A minibinder on a helical face of a DinB-like protein

The binder covers a helical surface of a DinB-like domain-containing protein from a Gemmatimonadota bacterium. Nonpolar side chains line the middle of this surface, with glutamates, aspartates and arginines around them. All structures here are computed, and each change in binding is a model's estimate for the interface, with nothing measured.

Target sequence: MADNPFAGLPHRPSHIAEWEDLLVRYELGPRAVRHAVEEVEGDESAAASGSWRVADHLAHLAEREAEAGAWLQALQQGQELKPWAAAEAHRGASRTEPTSDLERYTVHRNRNFARVQRRGVDVWEWESSHALFGAVTAFQLLSYQVRHDGRHLARIREIRRADARPC

Starting binder sequence: MSDDEVAESLVRLFLRRITFASPDDFTRRAARFVRWFFGDDSGSGSRSGRAARSFARFLRRARRRHFR

Predicted complex (target, then binder):
């Protein structure tokens, strides 16, 4: 259960409103992330040893979105899905400047969104298989990415709140 | 870009993607989007809270125009 990140996600929207709400969040993820990052008005202090910094989250978002792009292509073509990397593997991918990873995430997200937006509700039929997870649909992948944005947004905001409270 | 310019831009994009069945549908879905976008602390005096209030103001105008 914990080993399949898509377990429990609906295979398809039950109503067009679910699709619309998902798509607007998917499209606006980069703006939400930029807003969360830019809300910091002082120095970002070092996080506790071993914890993720804002830069780690941005690198991870960029890498995960690139993986999602490869999966969207495979889902559209009915091809078997490649492995889904562990989050820790992305941590060392951080660039010197966090804005460069934010730009990579944004470019990947915009490309992926354009693919989805171009096909509209036809995307609901995109499905393929993964060696470990079994059947995965495009709606499950997109739902995962929006929830994923939300999780990392929350962590970025927590880091910023800690930085804003001197001890 | 000013908080009002950001808010107005976001309202335009949000409305571009969403078809609302009723005023209650609009209110519910807009509120969920705001919480997602700005975070749970968006009602505070922070910059995020100010932007969320500006966004809500533009959405209320749009709601009145759409359902009148």
């Amino acid at each position: 259960m914990a080993d399949n990140p898509f377990a429990g996600l609906p295979h398809r929207p039950s109503h067009i409103a679910e699709w619309e709400d998902l798509l607007v969040r998917y499209e606006l993820g980069p703006r939400a992330v930029r807003h969360a990052v830019e809300e910091v008005e002082g120095d970002e202090s070092a996080a506790a040893s071993g914890s993720w910094r804002v830069a780690d989250h941005l690198a991870h978002l960029a890498e995960r979105e690139a993986e999602a792009g490869a999966w969207l292509q495979a889902l559209q073509q009915g091809q078997e899905l490649k492995p889904w990397a562990a989050a820790e593997a992305h941590r060392g991918a951080s660039r010197t400047e966090p804005t460069s990873d934010l730009e990579r995430y944004t470019v990947h997200r915009n490309r992926n969104f354009a693919r989805v937006q171009r096909r509209g509700v036809d995307v609901w039929e995109w499905e393929s298989s993964h060696a470990l997870f079994g059947a995965v649909t495009a709606f499950q992948l997109l739902s995962y990415q929006v929830r994923h944005d939300g999780r990392h947004l929350a962590r970025i905001r927590e880091i910023r709140r800690a930085d804003a409270r001197p001890c | 870009m000013s908080d009002d310019e950001v808010a107005e831009s976001l309202v335009r994009l949000f409305l571009r993607r969403i078809t609302f069945a009723s005023p209650d549908d609009f209110t519910r879905r807009a509120a969920r989007f705001v919480r997602w976008f700005f975070g749970d602390d968006s009602g505070s005096g922070s910059r995020s809270g100010r932007a969320a209030r500006s966004f809500a103001r533009f959405l209320r105008r749009a709601r009145r125009r759409h359902f009148r």

The binder has 68 residues and three helices. Each variant introduces swaps into the parent, meaning the best design so far.

The variant p.Leu10Ala/p.Arg29Gln/p.Phe33Tyr/p.Phe38Trp ranks far worse, and the model cannot place it reliably. In the parent's second helix, Arg29 forms salt bridges with target Glu20 and Asp21, while Phe33 rests on target Val24 and Leu28. Losing that charge or adding a hydroxyl beside nonpolar residues could each be costly, but the swaps cannot be separated.

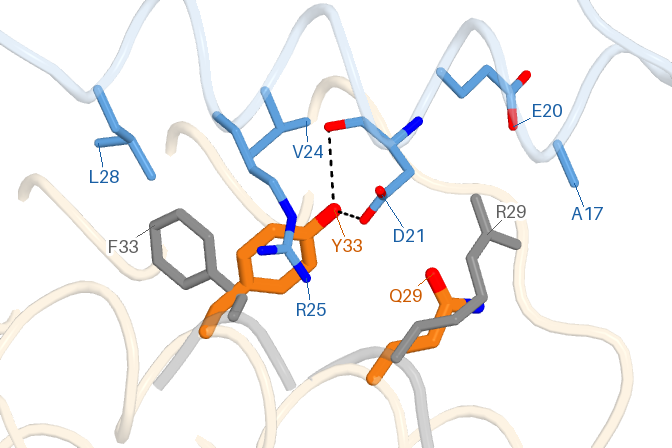
The swaps p.Phe33Tyr and p.Arg29Gln near target Glu20, Asp21, Val24 and Leu28, with old side chains gray, new ones orange and target residues blue. Each close-up shows one of several predicted models, with close polar atoms joined by dashes; a bond that most other predictions lack is treated as absent in the text.

With p.Ile18Ser/p.Thr19Ser/p.Trp36Phe, the modelled interaction gets weaker. In the binder's first loop, Ser19 preserves the hydrogen bonds to target Glu20, but little Ser18 only grazes that residue, which isoleucine lay against. Binder Phe36 leaves target Gly29 and Ala32 for Asp149 and Leu153.

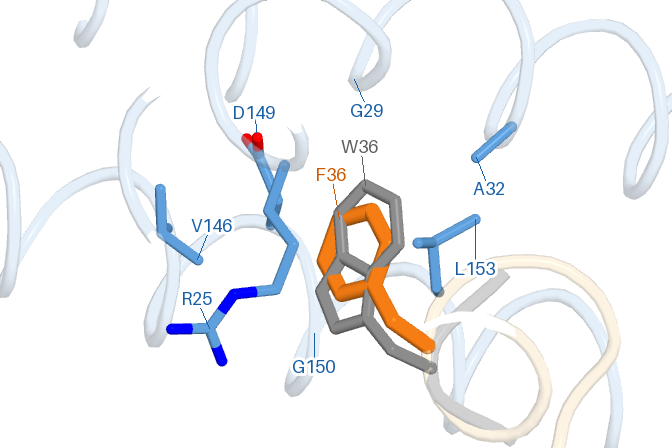
The p.Trp36Phe swap among target Arg25, Gly29, Ala32, Asp149 and Leu153.

On its own, p.Trp36Phe is also expected to hurt. The smaller ring keeps target Arg25 but trades Gly29 and Ala32 for Val146 and Asp149, and binder Asp41 loses its salt bridge to target Arg161. In this parent, phenylalanine seems to fit the site less well than tryptophan.

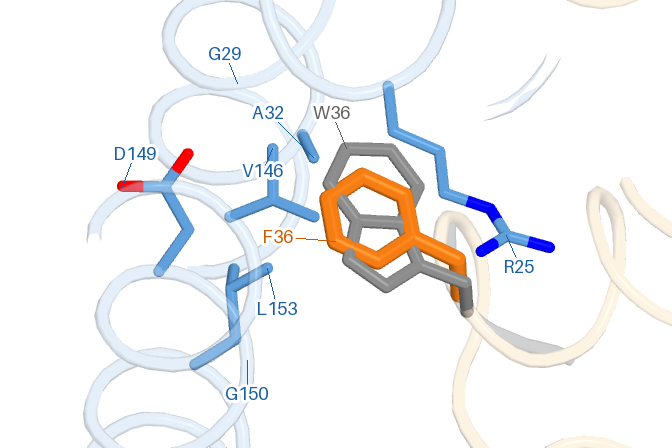
The single swap p.Trp36Phe beside target Arg25, Gly29, Val146 and Asp149.

The swap p.Arg47Ala is predicted to be tolerated, leaving the parent unchanged. This third-helix arginine only brushes target Glu38 and Glu39, and alanine settles against Glu39. The positive charge apparently contributes little, despite its acidic neighbours.

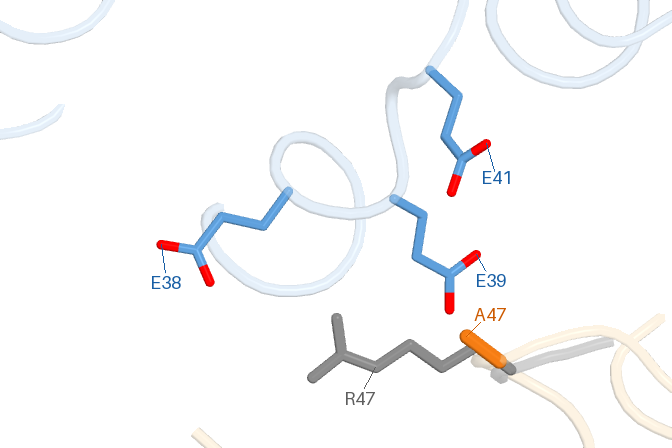
The p.Arg47Ala swap near target Glu38 and Glu39.

The combination p.Ser9Trp/p.Ile18Tyr/p.Ser46Lys/p.Ser48Leu is predicted to diminish binding sharply. Binder Trp9 lies against target Leu28 and Arg31, and Tyr18 gains a hydrogen bond to target Asp21. However, the hydrogen bonds from binder Ser9 to target Arg31 and from Ser48 to target Glu39 disappear. Added bulk may not repay those losses.

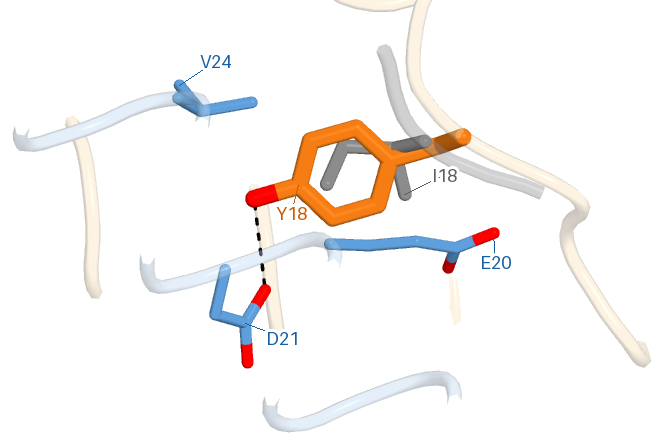
The p.Ile18Tyr swap beside target Glu20, Asp21 and Val24.

With p.Ile18Leu, the ranking hardly moves and the parent stays. Leucine keeps target Glu20 and reaches Val24, while binder Phe14 and Phe33 slip off Val24. Contacts seem to be redistributed with no net gain.

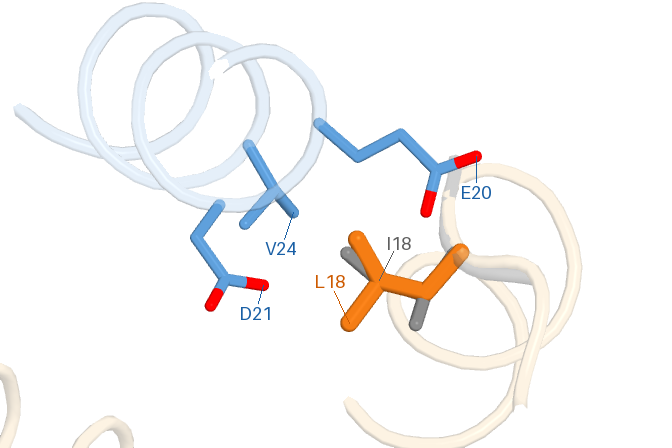
The p.Ile18Leu swap beside target Glu20, Asp21 and Val24.

The variant p.Leu10Val/p.Asp41Glu/p.Ala56Leu ranks better and becomes the parent. In the binder's second loop, Glu41 keeps aspartate's salt bridge to target Arg161, with a longer reach. Binder Val10 scarcely meets the target and Leu56 has no lasting contact. Nearby, binder Trp36 gains target Val146 and Phe37 gains target Leu28, suggesting a subtle reseating that no single swap can claim.

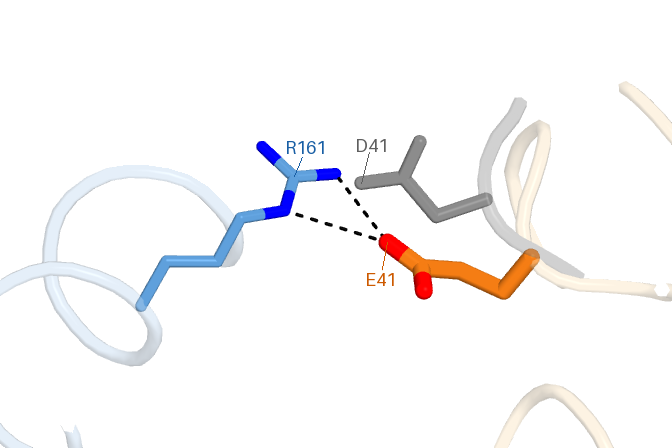
The p.Asp41Glu swap beside target Arg161.

Introducing p.Arg17Asp/p.Ile18Tyr/p.Phe37Leu is predicted to be severely damaging, and no dependable complex emerges. Arg17, on the binder's first helix, normally pairs with target Glu27 and lies along Val24 and Phe113, so aspartate would bring like charges together. Leucine also removes the ring that binder Phe37 sets against target Leu28, Arg31 and Ala32.

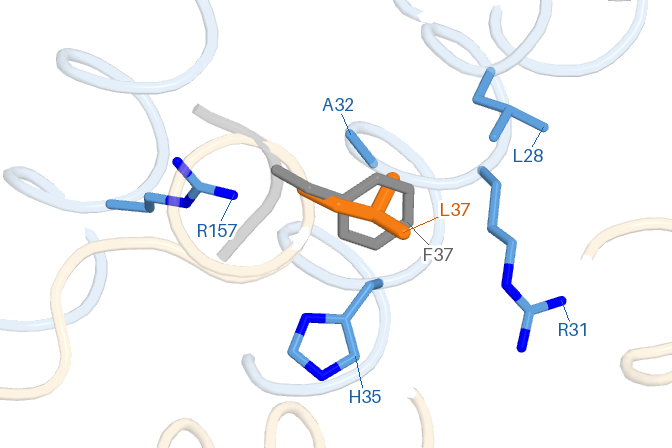
The p.Phe37Leu swap among target Leu28, Arg31, Ala32 and His35.

The variant p.Arg17Met/p.Phe38Glu/p.Glu41Asp ranks far worse, again with its placement uncertain. Methionine can mimic arginine's nonpolar stem but cannot form a salt bridge with target Glu27. Binder Phe38 also surrenders its ring against target His35, so either loss could matter.

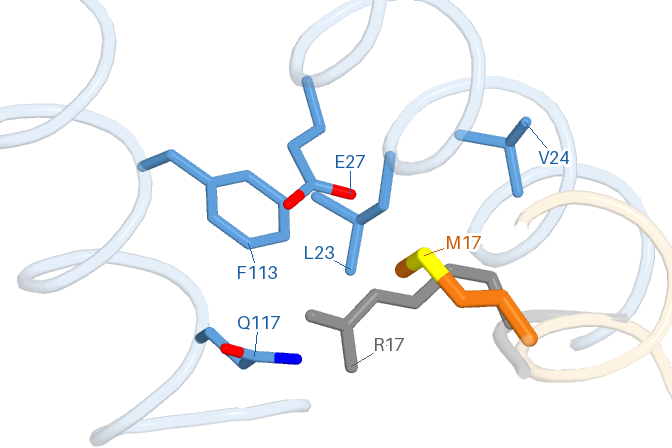
The p.Arg17Met swap near target Val24, Glu27 and Phe113.

For p.Leu13Ala/p.Ile18Asn/p.Arg29Gln/p.Trp36Phe, predicted binding falls steeply and the model finds no convincing arrangement. Alanine strips away most of the side chain that binder Leu13 lays on target Leu28 and Arg31. Neutral Gln29 again cannot form salt bridges with target Glu20 and Asp21, a plausible cause shared with the first variant.

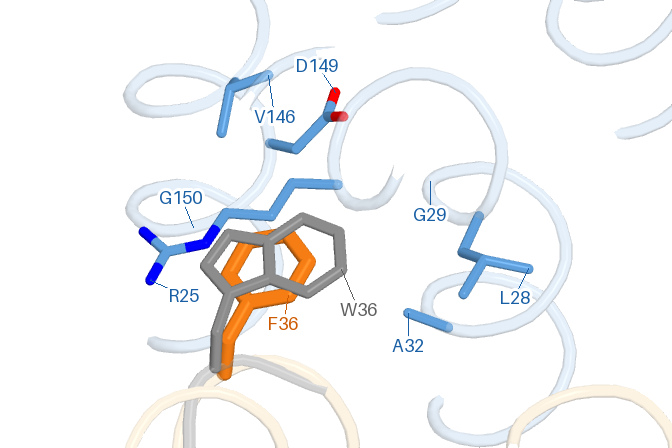
The p.Trp36Phe swap near target Arg25, Ala32 and Val146.

The swaps p.Leu13Tyr/p.Ile18His/p.Phe37Trp are together expected to hurt. The new side chains form hydrogen bonds to target Glu27, Asp21 and His35, respectively, yet binder Phe14 leaves target Val24 and Arg17 leaves target Phe113. Polar groups must shed water to pair up, so the new bonds may not offset the lost packing.

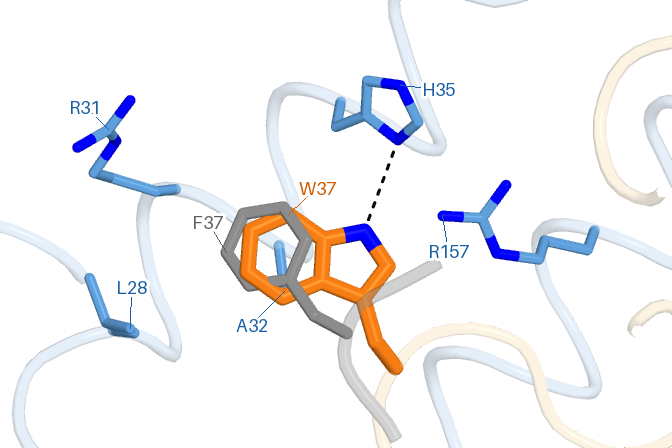
The p.Phe37Trp swap among target Leu28, Arg31, Ala32 and His35.

Making p.Leu13Val alone leaves the modelled interaction about as strong, and it is not adopted. Valine keeps target Leu28 and exchanges Arg31 for Glu27. A shorter nonpolar side chain appears sufficient here.

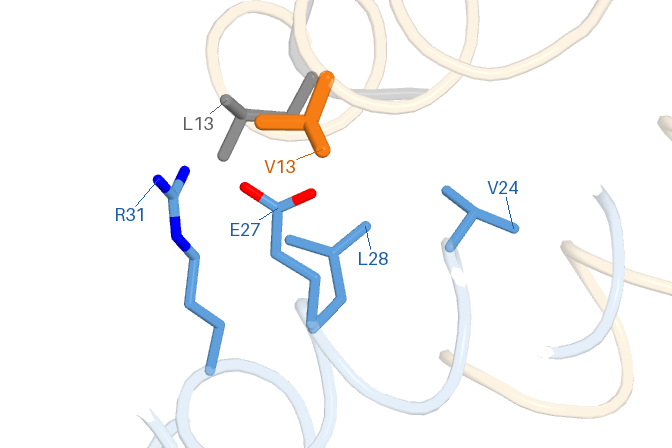
The p.Leu13Val swap near target Glu27, Leu28 and Arg31.

The variant p.Leu13Val/p.Ile18Ser/p.Phe33Val/p.Trp36Phe is predicted to boost binding and takes over as parent. All four side chains shrink, and Ser18 and Val33 only skim the target. Binder Val13 now covers target Val24, Glu27 and Leu28. Binder Phe36 nestles among target Arg25, Leu28, Gly29, Asp149 and Leu153, with a backbone hydrogen bond to Arg157. Since p.Trp36Phe ranks worse alone in the starting design, its effect probably depends on its neighbours. Trimming position 33, one helical turn away, may let the ring settle, though no variant isolates this.

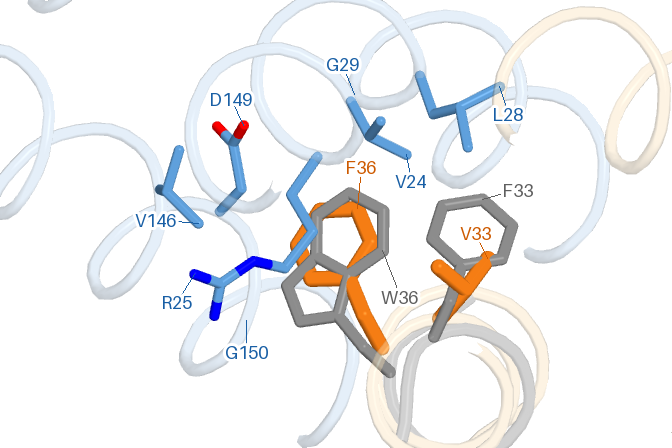
The swaps p.Trp36Phe and p.Phe33Val near target Val24, Arg25, Leu28, Gly29 and Asp149.

With p.Val34Leu, the modelled interaction gets stronger, and this becomes the parent. Neither side chain makes steady contact with the target. Binder Ser46 gains a hydrogen bond to target Glu39, while Ser9 loses one to target Arg31. These contacts do not clearly explain the gain, although leucine's greater preference for helices might steady the binder.

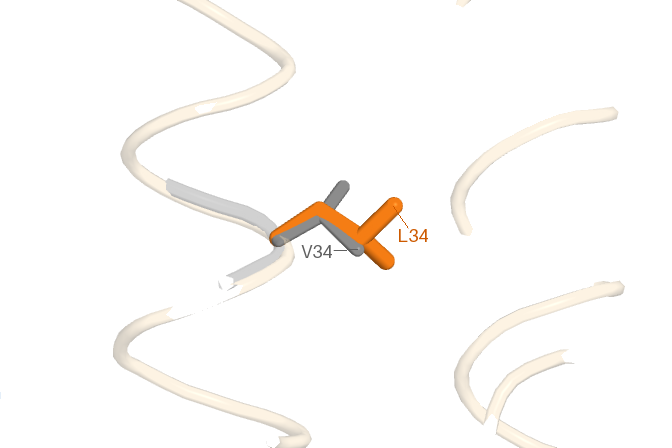
The p.Val34Leu swap, with no target residue close enough to be drawn.

The combination p.Arg17Asn/p.Arg29Ile/p.Phe37Trp ranks far worse and yields no trustworthy placement. It removes both arginines that reach target Glu27, Glu20 and Asp21. Binder Trp37 fits into a modelled complex in an earlier variant, which makes the lost charges the likelier cause.

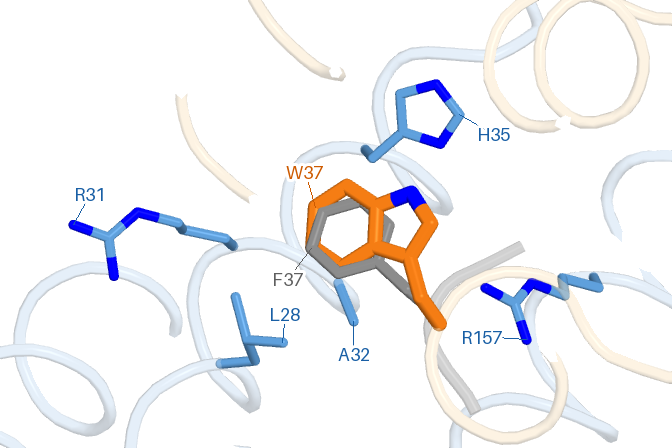
The p.Phe37Trp swap near target Leu28, Arg31, His35 and Arg157.

The variant p.Arg17Lys/p.Arg32Met/p.Val33Lys/p.Glu41Arg is predicted to diminish binding. Binder Lys17 preserves the salt bridge to target Glu27, and Lys33 takes over the one Arg32 made to target Asp21. Binder Arg41, however, replaces salt bridges to target Arg160 and Arg161 with a like charge beside Arg161. That reversal is a plausible source of the decline.

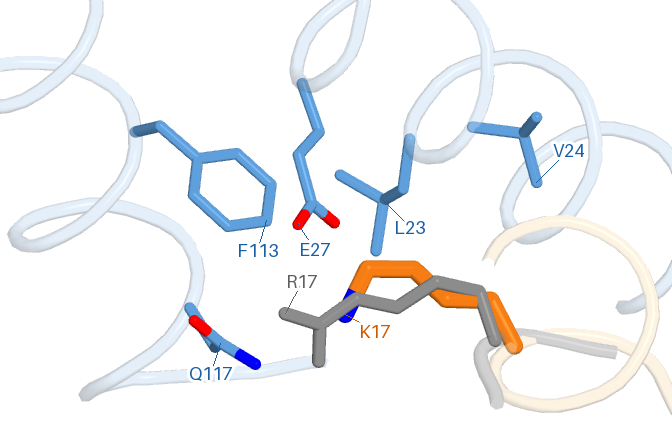
The p.Arg17Lys swap near target Leu23, Val24, Glu27 and Phe113.

The best design carries p.Leu10Val/p.Leu13Val/p.Ile18Ser/p.Phe33Val/p.Val34Leu/p.Trp36Phe/p.Asp41Glu/p.Ala56Leu. It ranks far better than the start, and its interface is predicted with confidence.

Final binder sequence: MSDDEVAESVVRVFLRRSTFASPDDFTRRAARVLRFFFGDESGSGSRSGRAARSFLRFLRRARRRHFR

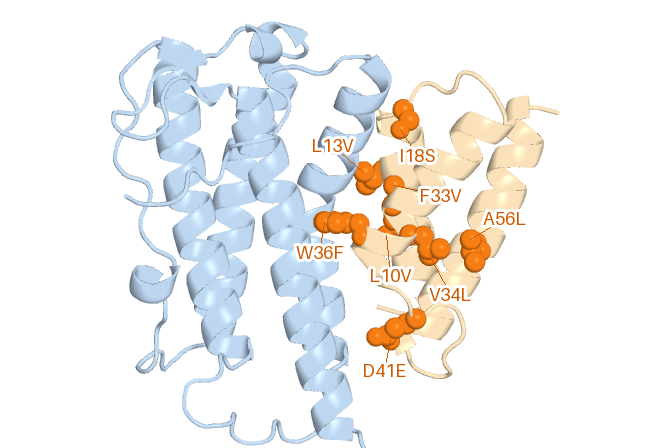
The whole final complex, with the target pale blue, the binder pale orange and side chains that differ from the start as orange spheres.

The predictions favor a nonpolar centre framed by complementary charges. At the centre, binder position 13 suits valine or leucine against target Leu28. Phe36 and Phe37 cover the stretch from target Arg25 to His35 and offer backbone hydrogen bonds to Arg157, while Phe38 rests on His35. Phenylalanine at 36 is favored only alongside other swaps, including a smaller residue at 33, and leucine at 34 appears to help indirectly.

Around that centre, the predictions favor positive side chains at binder position 17, facing target Glu27, and at 29, facing Glu20 and Asp21. Position 41 suits an acid facing target Arg160 and Arg161. Binder Thr19 and Ser48 add hydrogen bonds to target Glu20 and Glu39, respectively, while positions 18 and 47 accept some variation. Avoid neutralizing or reversing the charges at 17, 29 and 41, and avoid adding bulk merely to gain contacts, bearing in mind that these warnings come from variants with several swaps at once.